# A nanobody against a nuclear transport factor 2 family protein

A glutamate on one of the target's helices stood out in the starting model, where the tip of the nanobody's CDR3 loop held it through side-chain and backbone hydrogen bonds. The target was a nuclear transport factor 2 family protein from Bacteroidota.

Target sequence: MKKEVEKDIEGIIEYCHQFAEYMLNKGKEYYPFGAQIKNDGELVGVGIENEETDFPESQKLIDGMTMEFEKLFAEGQIKAYVITYDVRIPINDLGEKSDAICMDITHAESDEKPRYYFTYSWNKNEELIFGQSFGMNR

Starting nanobody: EVKLVESGGGLVQPGGSLRLSCAASGFNFYLYTMGWYRQTPGKQRDLVADISILGRTNYGDSVKGRFTISRDNTKNTVYLQMNSLKPEDTAVYYCAASSALMPDYKYWGQGTQVTVSS

Predicted structure:
């Protein structure tokens, strides 16, 4: 992976992790959101405004952002984007599960499509604790 | 509270090897670029090596091929394997941490002395 691509991905990861962490601390949850990197290098959050209704369904938010990002990406208007959402995943072969921040990243200068997981939990004092992180290609 | 604690320094003969460790706490270690810097009296701290959150490494010219930086996110620890040590490698070695969004701000350890002498 090129140095410039890695820097873009690192910036996306930190941005989205900070926002998800902020929302988790504020309200114990967050709706799916995204970010994009424009061709000039500007990183812009997407779907980070407060739409404080009872819904929408998380999958509808993901699908809508995916469609818009794929359009902008195909048109060459952005060089990278991420969709960030909450999941509950297995963390070992024994079937234990953990909540995790999941990031699906696409970059114009890479054929890899990494998905990163950042596990989290709440201690007995209701403080947010981050665990391990890991990635795979999707 | 952010804390970086270096270990593994000491006295070694030229041509010898040392492995430095830096144990980190108080922040999300996996989100930080970790690095090693060194300083001799009267001089600025020089980059020895760093390693990004995605594992990309960068080395100072004088240590390429002799030193290897690595990280273990499960132990919140960054390492520096120093081989083929020379007297000019004598310095205080500092662990450093920085984020991708604020790369100019670094957290620093207290340092560990490395002395290469016969």
């Amino acid at each position: 992976m090129k140095k410039e691509v890695e820097k873009d991905i690192e910036g996306i990861i930190e941005y989205c992790h900070q926002f998800a962490e902020y929302m988790l601390n504020k309200g114990k949850e967050y709706y799916p959101f995204g970010a994009q990197i424009k061709n000039d290098g500007e990183l812009v959050g997407v779907g980070i405004e407060n739409e404080e209704t009872d819904f929408p369904e998380s999958q509808k938010l993901i699908d809508g952002m995916t469609m818009e990002f794929e359009k902008l990406f195909a048109e060459g208007q952005i060089k990278a984007y991420v969709i960030t959402y909450d999941v509950r995943i297995p963390i070992n072969d024994l079937g234990e599960k953990s909540d995790a921040i999941c990031m699906d990243i696409t970059h114009a200068e890479s054929d890899e499509k990494p998905r990163y997981y950042f596990t989290y939990s709440w201690n007995k004092n209701e403080e947010l604790i981050f665990g391990q992180s890991f990635g795979m290609n999707r | 509270e952010v804390k970086l604690v270096e270990s593994g320094g000491g006295l070694v003969q030229p041509g010898g090897s040392l492995r430095l460790s830096c144990a980190a706490s108080g922040f999300n270690f996996y989100l930080y670029t970790m690095g090693w810097y060194r300083q001799t009296p009267g001089k600025q701290r020089d980059l020895v090596a760093d390693i990004s959150i995605l594992g990309r490494t960068n080395y100072g010219d004088s240590v390429k091929g002799r030193f290897t930086i690595s990280r273990d996110n499960t132990k919140n620890t960054v390492y520096l394997q120093m081989n083929s040590l020379k007297p000019e490698d004598t310095a205080v070695y500092y662990c450093a941490a920085s984020s991708a969004l604020m790369p100019d701000y670094k957290y620093w350890g207290q340092g560990t002395q490395v002395t290469v002498s016969s």

All structures were computed rather than measured, so every effect on binding should be read as a prediction. Numbering runs sequentially along each chain and follows no antibody scheme. Mutations were always made in the binder, each on the current lead, meaning the best design up to that point.

## CDR1 and CDR3 along the target helix

Y30N replaced a CDR1 tyrosine that hydrogen-bonded to target His17 and lay against it and the strand residues Phe118, Phe130 and Ser133. Predicted affinity went down, and the starting design remained the lead. The mutant could not be placed reliably, but asparagine was probably too short to span helix and strands.

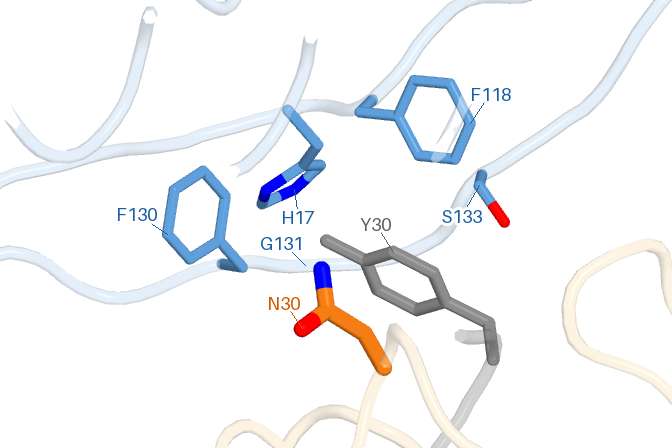
Y30N near target His17, Phe118, Phe130 and Ser133, with the old side chain gray, the new one orange and target residues blue. Dashes in these pictures mark polar contacts in a single prediction; the text follows the consensus of the predictions, so the two can differ.

A100H enlarged a CDR3 alanine that touched target Glu10 and hydrogen-bonded to Glu14 through its backbone. Benchmarked against the current lead, it ranked lower for predicted binding and was dropped. Its geometry was uncertain, though a ring may have fitted poorly so close to the helix.

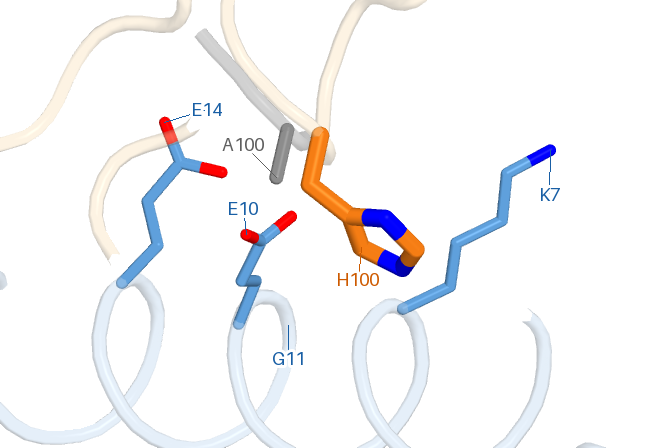
A100H beside target Lys7, Glu10, Gly11 and Glu14.

S99T added a methyl group to a CDR3 serine that hydrogen-bonded to target Glu14. The computed effect was favorable, and this mutant became the lead. Thr99 kept the bond and also packed against Glu14, suggesting that the methyl added contact without displacing the hydroxyl.

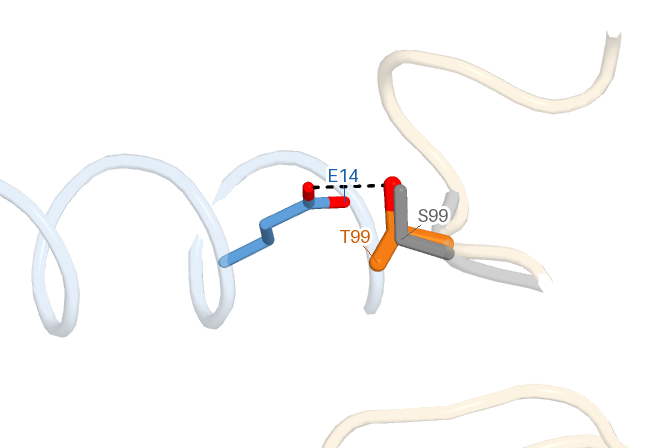
S99T beside target Glu14.

L31K put a positive charge in place of the CDR1 leucine resting on target His17. The predicted result was a large loss of binding, so leucine stayed. No dependable structure emerged, but a flexible, charged chain may have covered the histidine ring less well than a compact hydrophobic one.

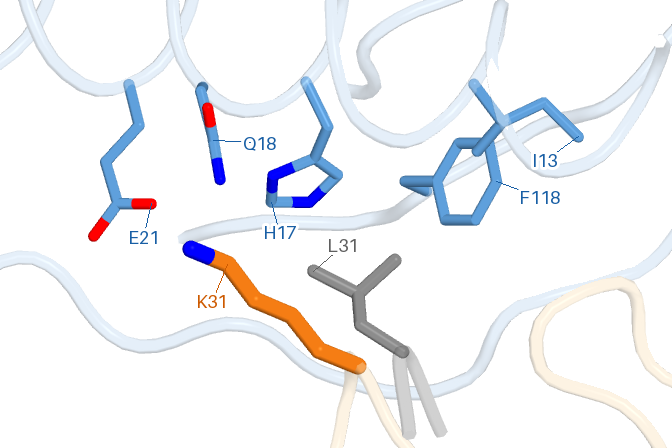
L31K among target Ile13, His17, Gln18 and Glu21.

T99Y swapped the threonine that bonded to and packed against target Glu14 for tyrosine. Predicted affinity fell sharply, and Thr99 was retained. The new contacts could not be trusted, although tyrosine presumably carried its hydroxyl too far out to make the same bond.

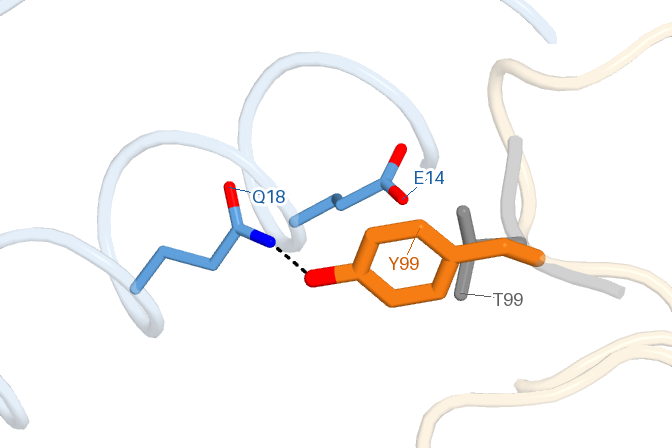
T99Y near target Glu14 and Gln18.

L101F altered the CDR3 leucine that lay over target Gly11, Glu14 and Tyr15 and made a backbone hydrogen bond to Glu14. It ranked far below the current lead for predicted binding and was set aside. Its placement was unresolved. A rigid, flat ring may have matched this patch less well than branched leucine.

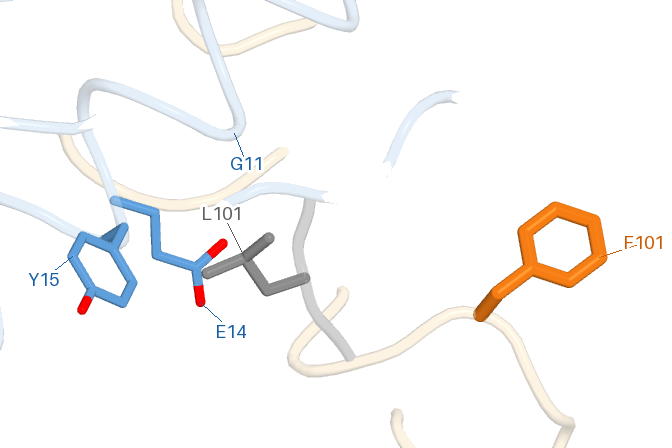
L101F laid onto the earlier design's pose, with target Gly11, Glu14 and Tyr15.

## CDR2 between helix and strand

L54W introduced tryptophan where a CDR2 leucine nestled among target Glu6, Ile9 and Glu10 on the helix and Tyr116 on a strand. The prediction was strongly unfavorable, and the lead stood. The model gave no clear binding arrangement, possibly because the space could not accommodate an indole.

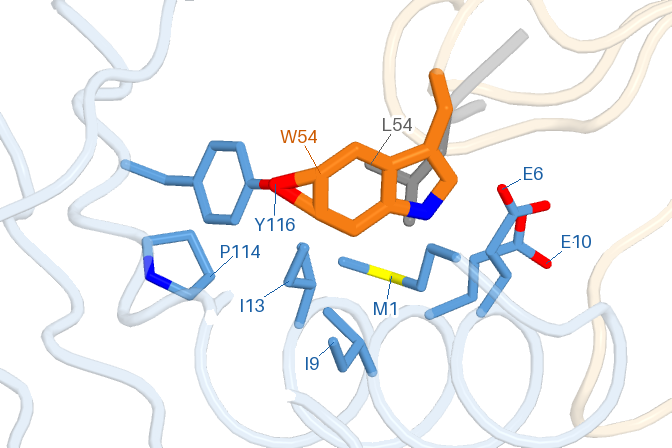
L54W among target Glu6, Ile9, Glu10, Ile13 and Tyr116.

## Around target Glu14 and His17

T99D exchanged the threonine hydrogen-bonded to target Glu14 for an acid of similar size. A severe loss of binding was predicted, so the mutation was not kept. No reliable pose showed why, but aspartate would be expected to repel Glu14 and had no hydroxyl to offer it.

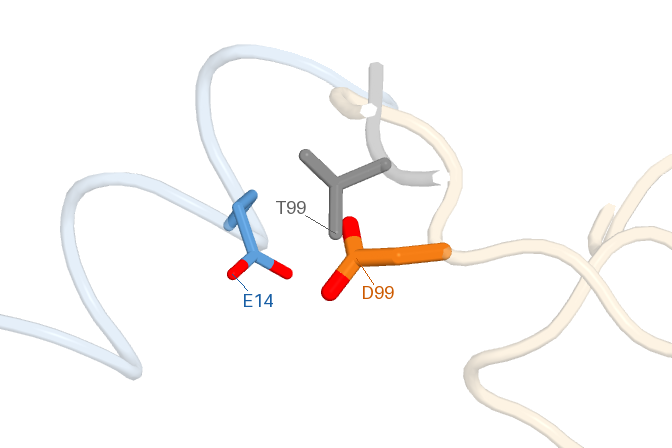
T99D next to target Glu14.

Y30S removed the ring that bridged target His17 and the strands, while leaving a hydroxyl at that position. Predicted affinity dropped steeply, and Tyr30 stayed. The complex was poorly defined. Taken with Y30N, this suggested that a small polar group could not replace tyrosine's reach and aromatic surface.

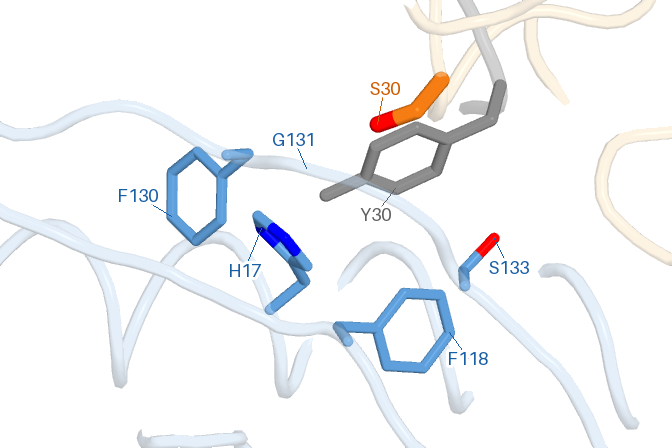
Y30S with target His17, Phe118, Phe130 and Ser133.

L31W placed a large aromatic group where leucine touched target His17. Compared with the current lead, it ranked much lower for computed binding and was discarded. Its contacts remained uncertain, but hydrophobicity alone seemed insufficient here, and leucine's size and shape probably mattered too.

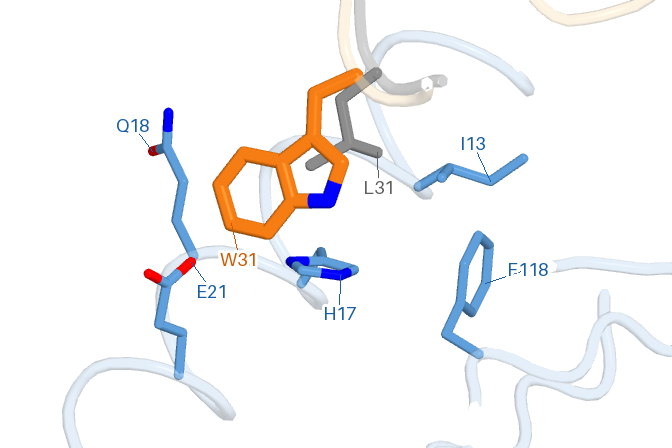
L31W overlaid on the earlier design's pose, near target Ile13, His17, Gln18 and Phe118.

## CDR2 and CDR3 on the acidic helix face

R56G removed a CDR2 arginine side chain that lay against target Lys3 and Glu6 and formed a salt bridge with the latter. The modelled effect on binding was favorable, making this the new lead. Gly56 hydrogen-bonded to Glu6 through its backbone. Glycine may have let the loop settle closer, or relieved repulsion from Lys3, enough to outweigh the lost salt bridge.

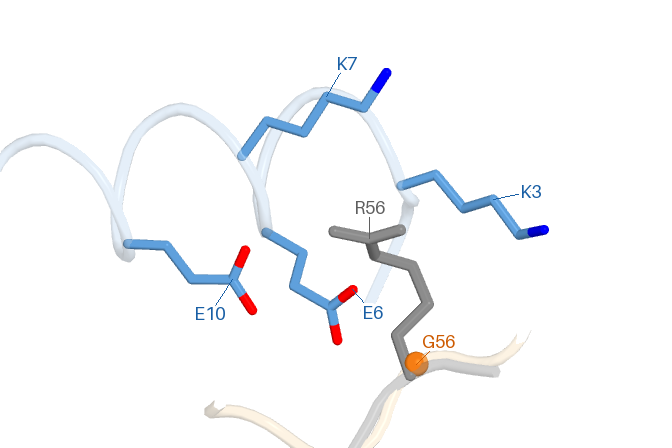
R56G beside target Lys3, Glu6, Lys7 and Glu10.

G56K and L101D together replaced the glycine bonded to target Glu6 and the leucine covering Gly11, Glu14 and Tyr15. The pair was predicted to cost a great deal of binding and was rejected. The mutant could not be positioned with confidence. An acid beside Glu14 was a plausible cause, but neither mutation was tested alone.

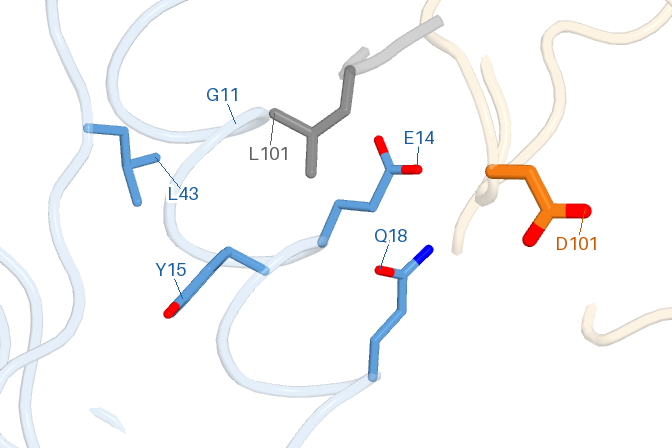
L101D laid onto the earlier design's pose, with target Gly11, Glu14, Tyr15 and Leu43.

T99R and A100K brought positive charges into CDR3, where both original residues hydrogen-bonded to target Glu14 and the alanine touched Glu10. Predicted affinity decreased, leaving the lead unchanged. Arg99 formed a salt bridge with Glu14, while Lys100 formed one with Glu10, reached target Lys7 and kept its backbone bond. These charge pairs perhaps failed to repay the cost of ordering and desolvating long side chains.

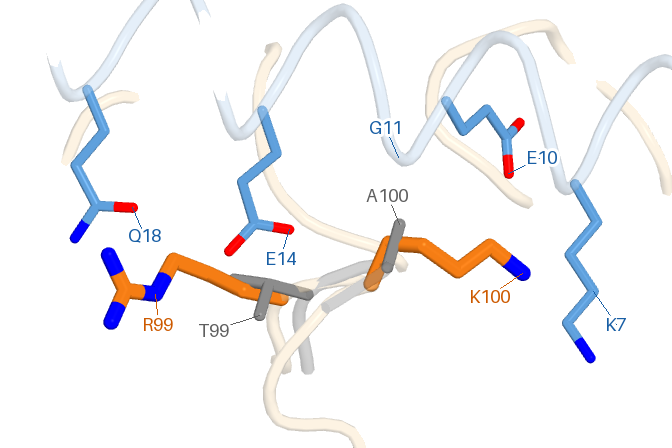
T99R and A100K with target Lys7, Glu10 and Glu14.

I53M and N58D both changed CDR2. Ile53 had packed against target Glu10 and Ile13 with a backbone bond to Glu10, and Asn58 had hydrogen-bonded to target Lys3. The mutant ranked above the current lead for predicted binding and replaced it. Met53 preserved isoleucine's contacts, and Asp58 made a salt bridge with Lys3. That pairing may have helped, although its contribution could not be separated from methionine's.

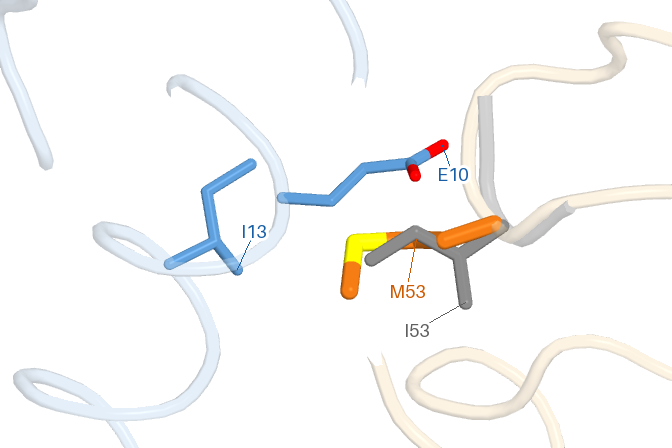
I53M against target Glu10 and Ile13.

L54F replaced the leucine that contacted target Ile9, Glu10 and Tyr116 and bonded to Glu10 through its backbone. The computed effect was highly unfavorable, and Leu54 was kept. Phe54 additionally touched target Glu6 and Ile13, but the backbone bonds from binder positions 53 and 54 to Glu10 disappeared. The ring probably pushed the loop out of position, consistent with the tryptophan result.

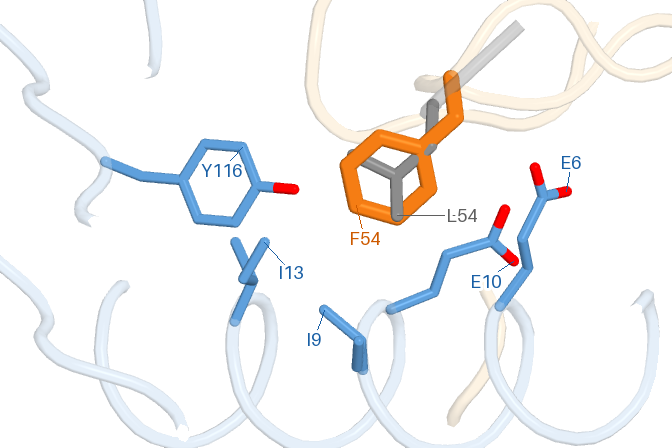
L54F among target Glu6, Ile9, Glu10, Ile13 and Tyr116.

T99M and L101H changed the threonine bonded to target Glu14 and the leucine spanning Gly11, Glu14 and Tyr15. A major loss of binding was predicted, and neither was carried forward. Met99 only packed against Glu14, while His101 hydrogen-bonded to it but left Gly11 and Tyr15. Elsewhere in the binder, Ala100 lost its hold on Glu10 and Glu14, and Tyr30 lost target Phe130, although Gly56 regained a backbone bond to Glu6 that had lapsed in the lead. The pair appeared to unseat the CDR3 tip.

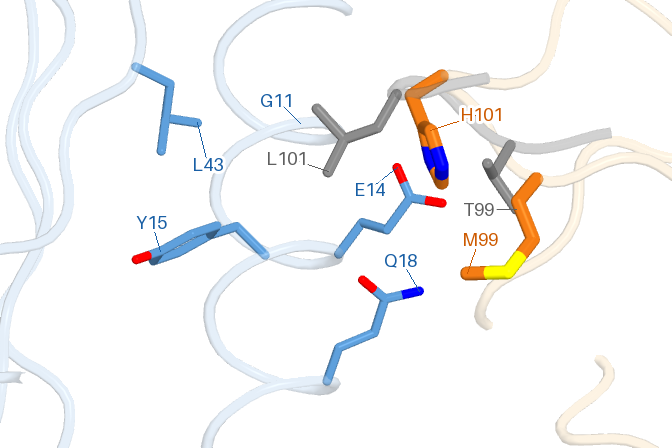
T99M and L101H with target Gly11, Glu14, Tyr15 and Gln18.

## The interface rim and the CDR2 loop

N28T and Y105K altered a CDR1 asparagine that grazed target His17, Glu21 and Phe130 and a CDR3 tyrosine with no lasting target contact. Predicted affinity rose, and both entered the lead. Thr28 only brushed His17 and Phe130, and Lys105 made no persistent contact. The bond from binder Gly56 to target Glu6 returned here too, but the contacts did not clearly explain the gain.

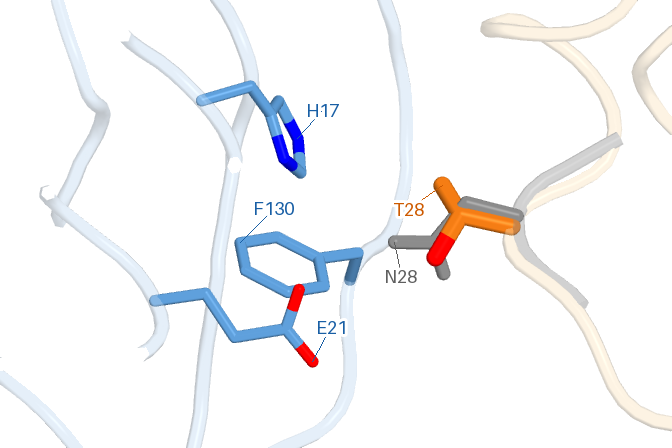
N28T near target His17, Glu21 and Phe130.

S52P and G56S replaced the serine hydrogen-bonded to target Glu6 and Glu10 and the glycine whose backbone bonded to Glu6. The mutant ranked about level for predicted binding with the current lead, which was retained. Pro52 scarcely reached Glu10, Ser56 leaned on target Lys3, and the original hydrogen bonds vanished, along with that from binder Met53 to Glu10. Why these losses cost so little was unclear.

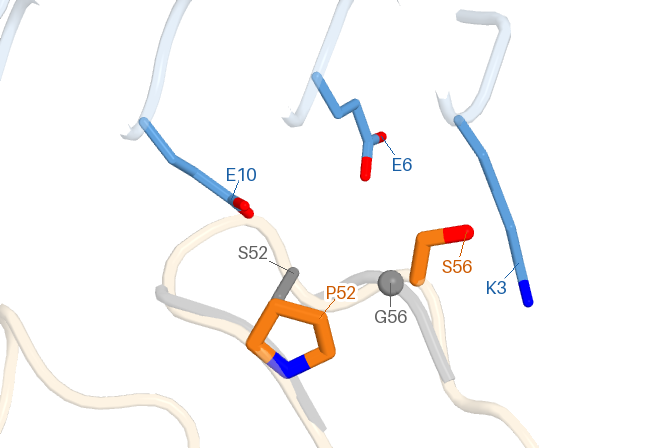
S52P and G56S with target Lys3, Glu6 and Glu10.

## The interface as a whole

The best design carried N28T, I53M, R56G, N58D, S99T and Y105K. It ranked far above the start for predicted binding, and its interface was modelled with confidence.

Final nanobody: EVKLVESGGGLVQPGGSLRLSCAASGFTFYLYTMGWYRQTPGKQRDLVADISMLGGTDYGDSVKGRFTISRDNTKNTVYLQMNSLKPEDTAVYYCAASTALMPDKKYWGQGTQVTVSS

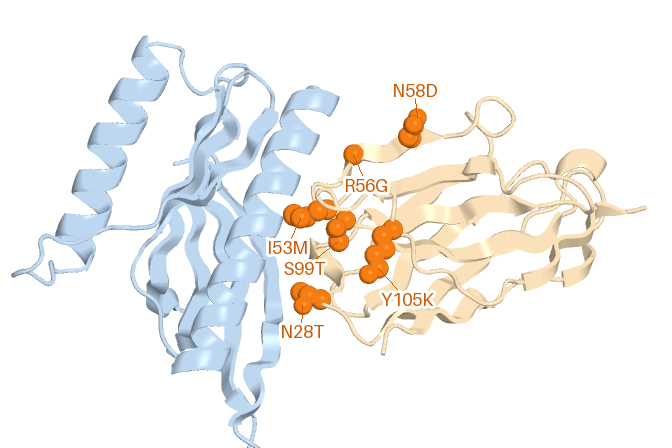
The final complex, with the target pale blue, the binder pale orange and side chains that differ from the start as orange spheres.

The predictions favored a binder that followed the target helix closely. In CDR1, that meant tyrosine at position 30, bridging target His17 and the strands, with a compact leucine at 31. In CDR3, they favored a small hydroxyl-bearing residue at 99, threonine over serine, followed by alanine at 100 and leucine at 101, whose backbones bonded to target Glu14.

In CDR2, the preferred arrangement had leucine at 54 against target Ile9 and Tyr116, and glycine rather than arginine at 56. Methionine at 53 and an aspartate at 58 facing target Lys3 were supported only as a pair, as were binder Thr28 and Lys105.

The predictions argued against aromatic rings at binder positions 31, 54 and 99 to 101, small polar residues at 30, lysine at 31 and an acid at 99. Although the helix face was acidic, long positive side chains at 99 and 100 together were also disfavored. Close fit and hydrogen bonds from hydroxyl and backbone groups appeared to suit its glutamates better than added charge.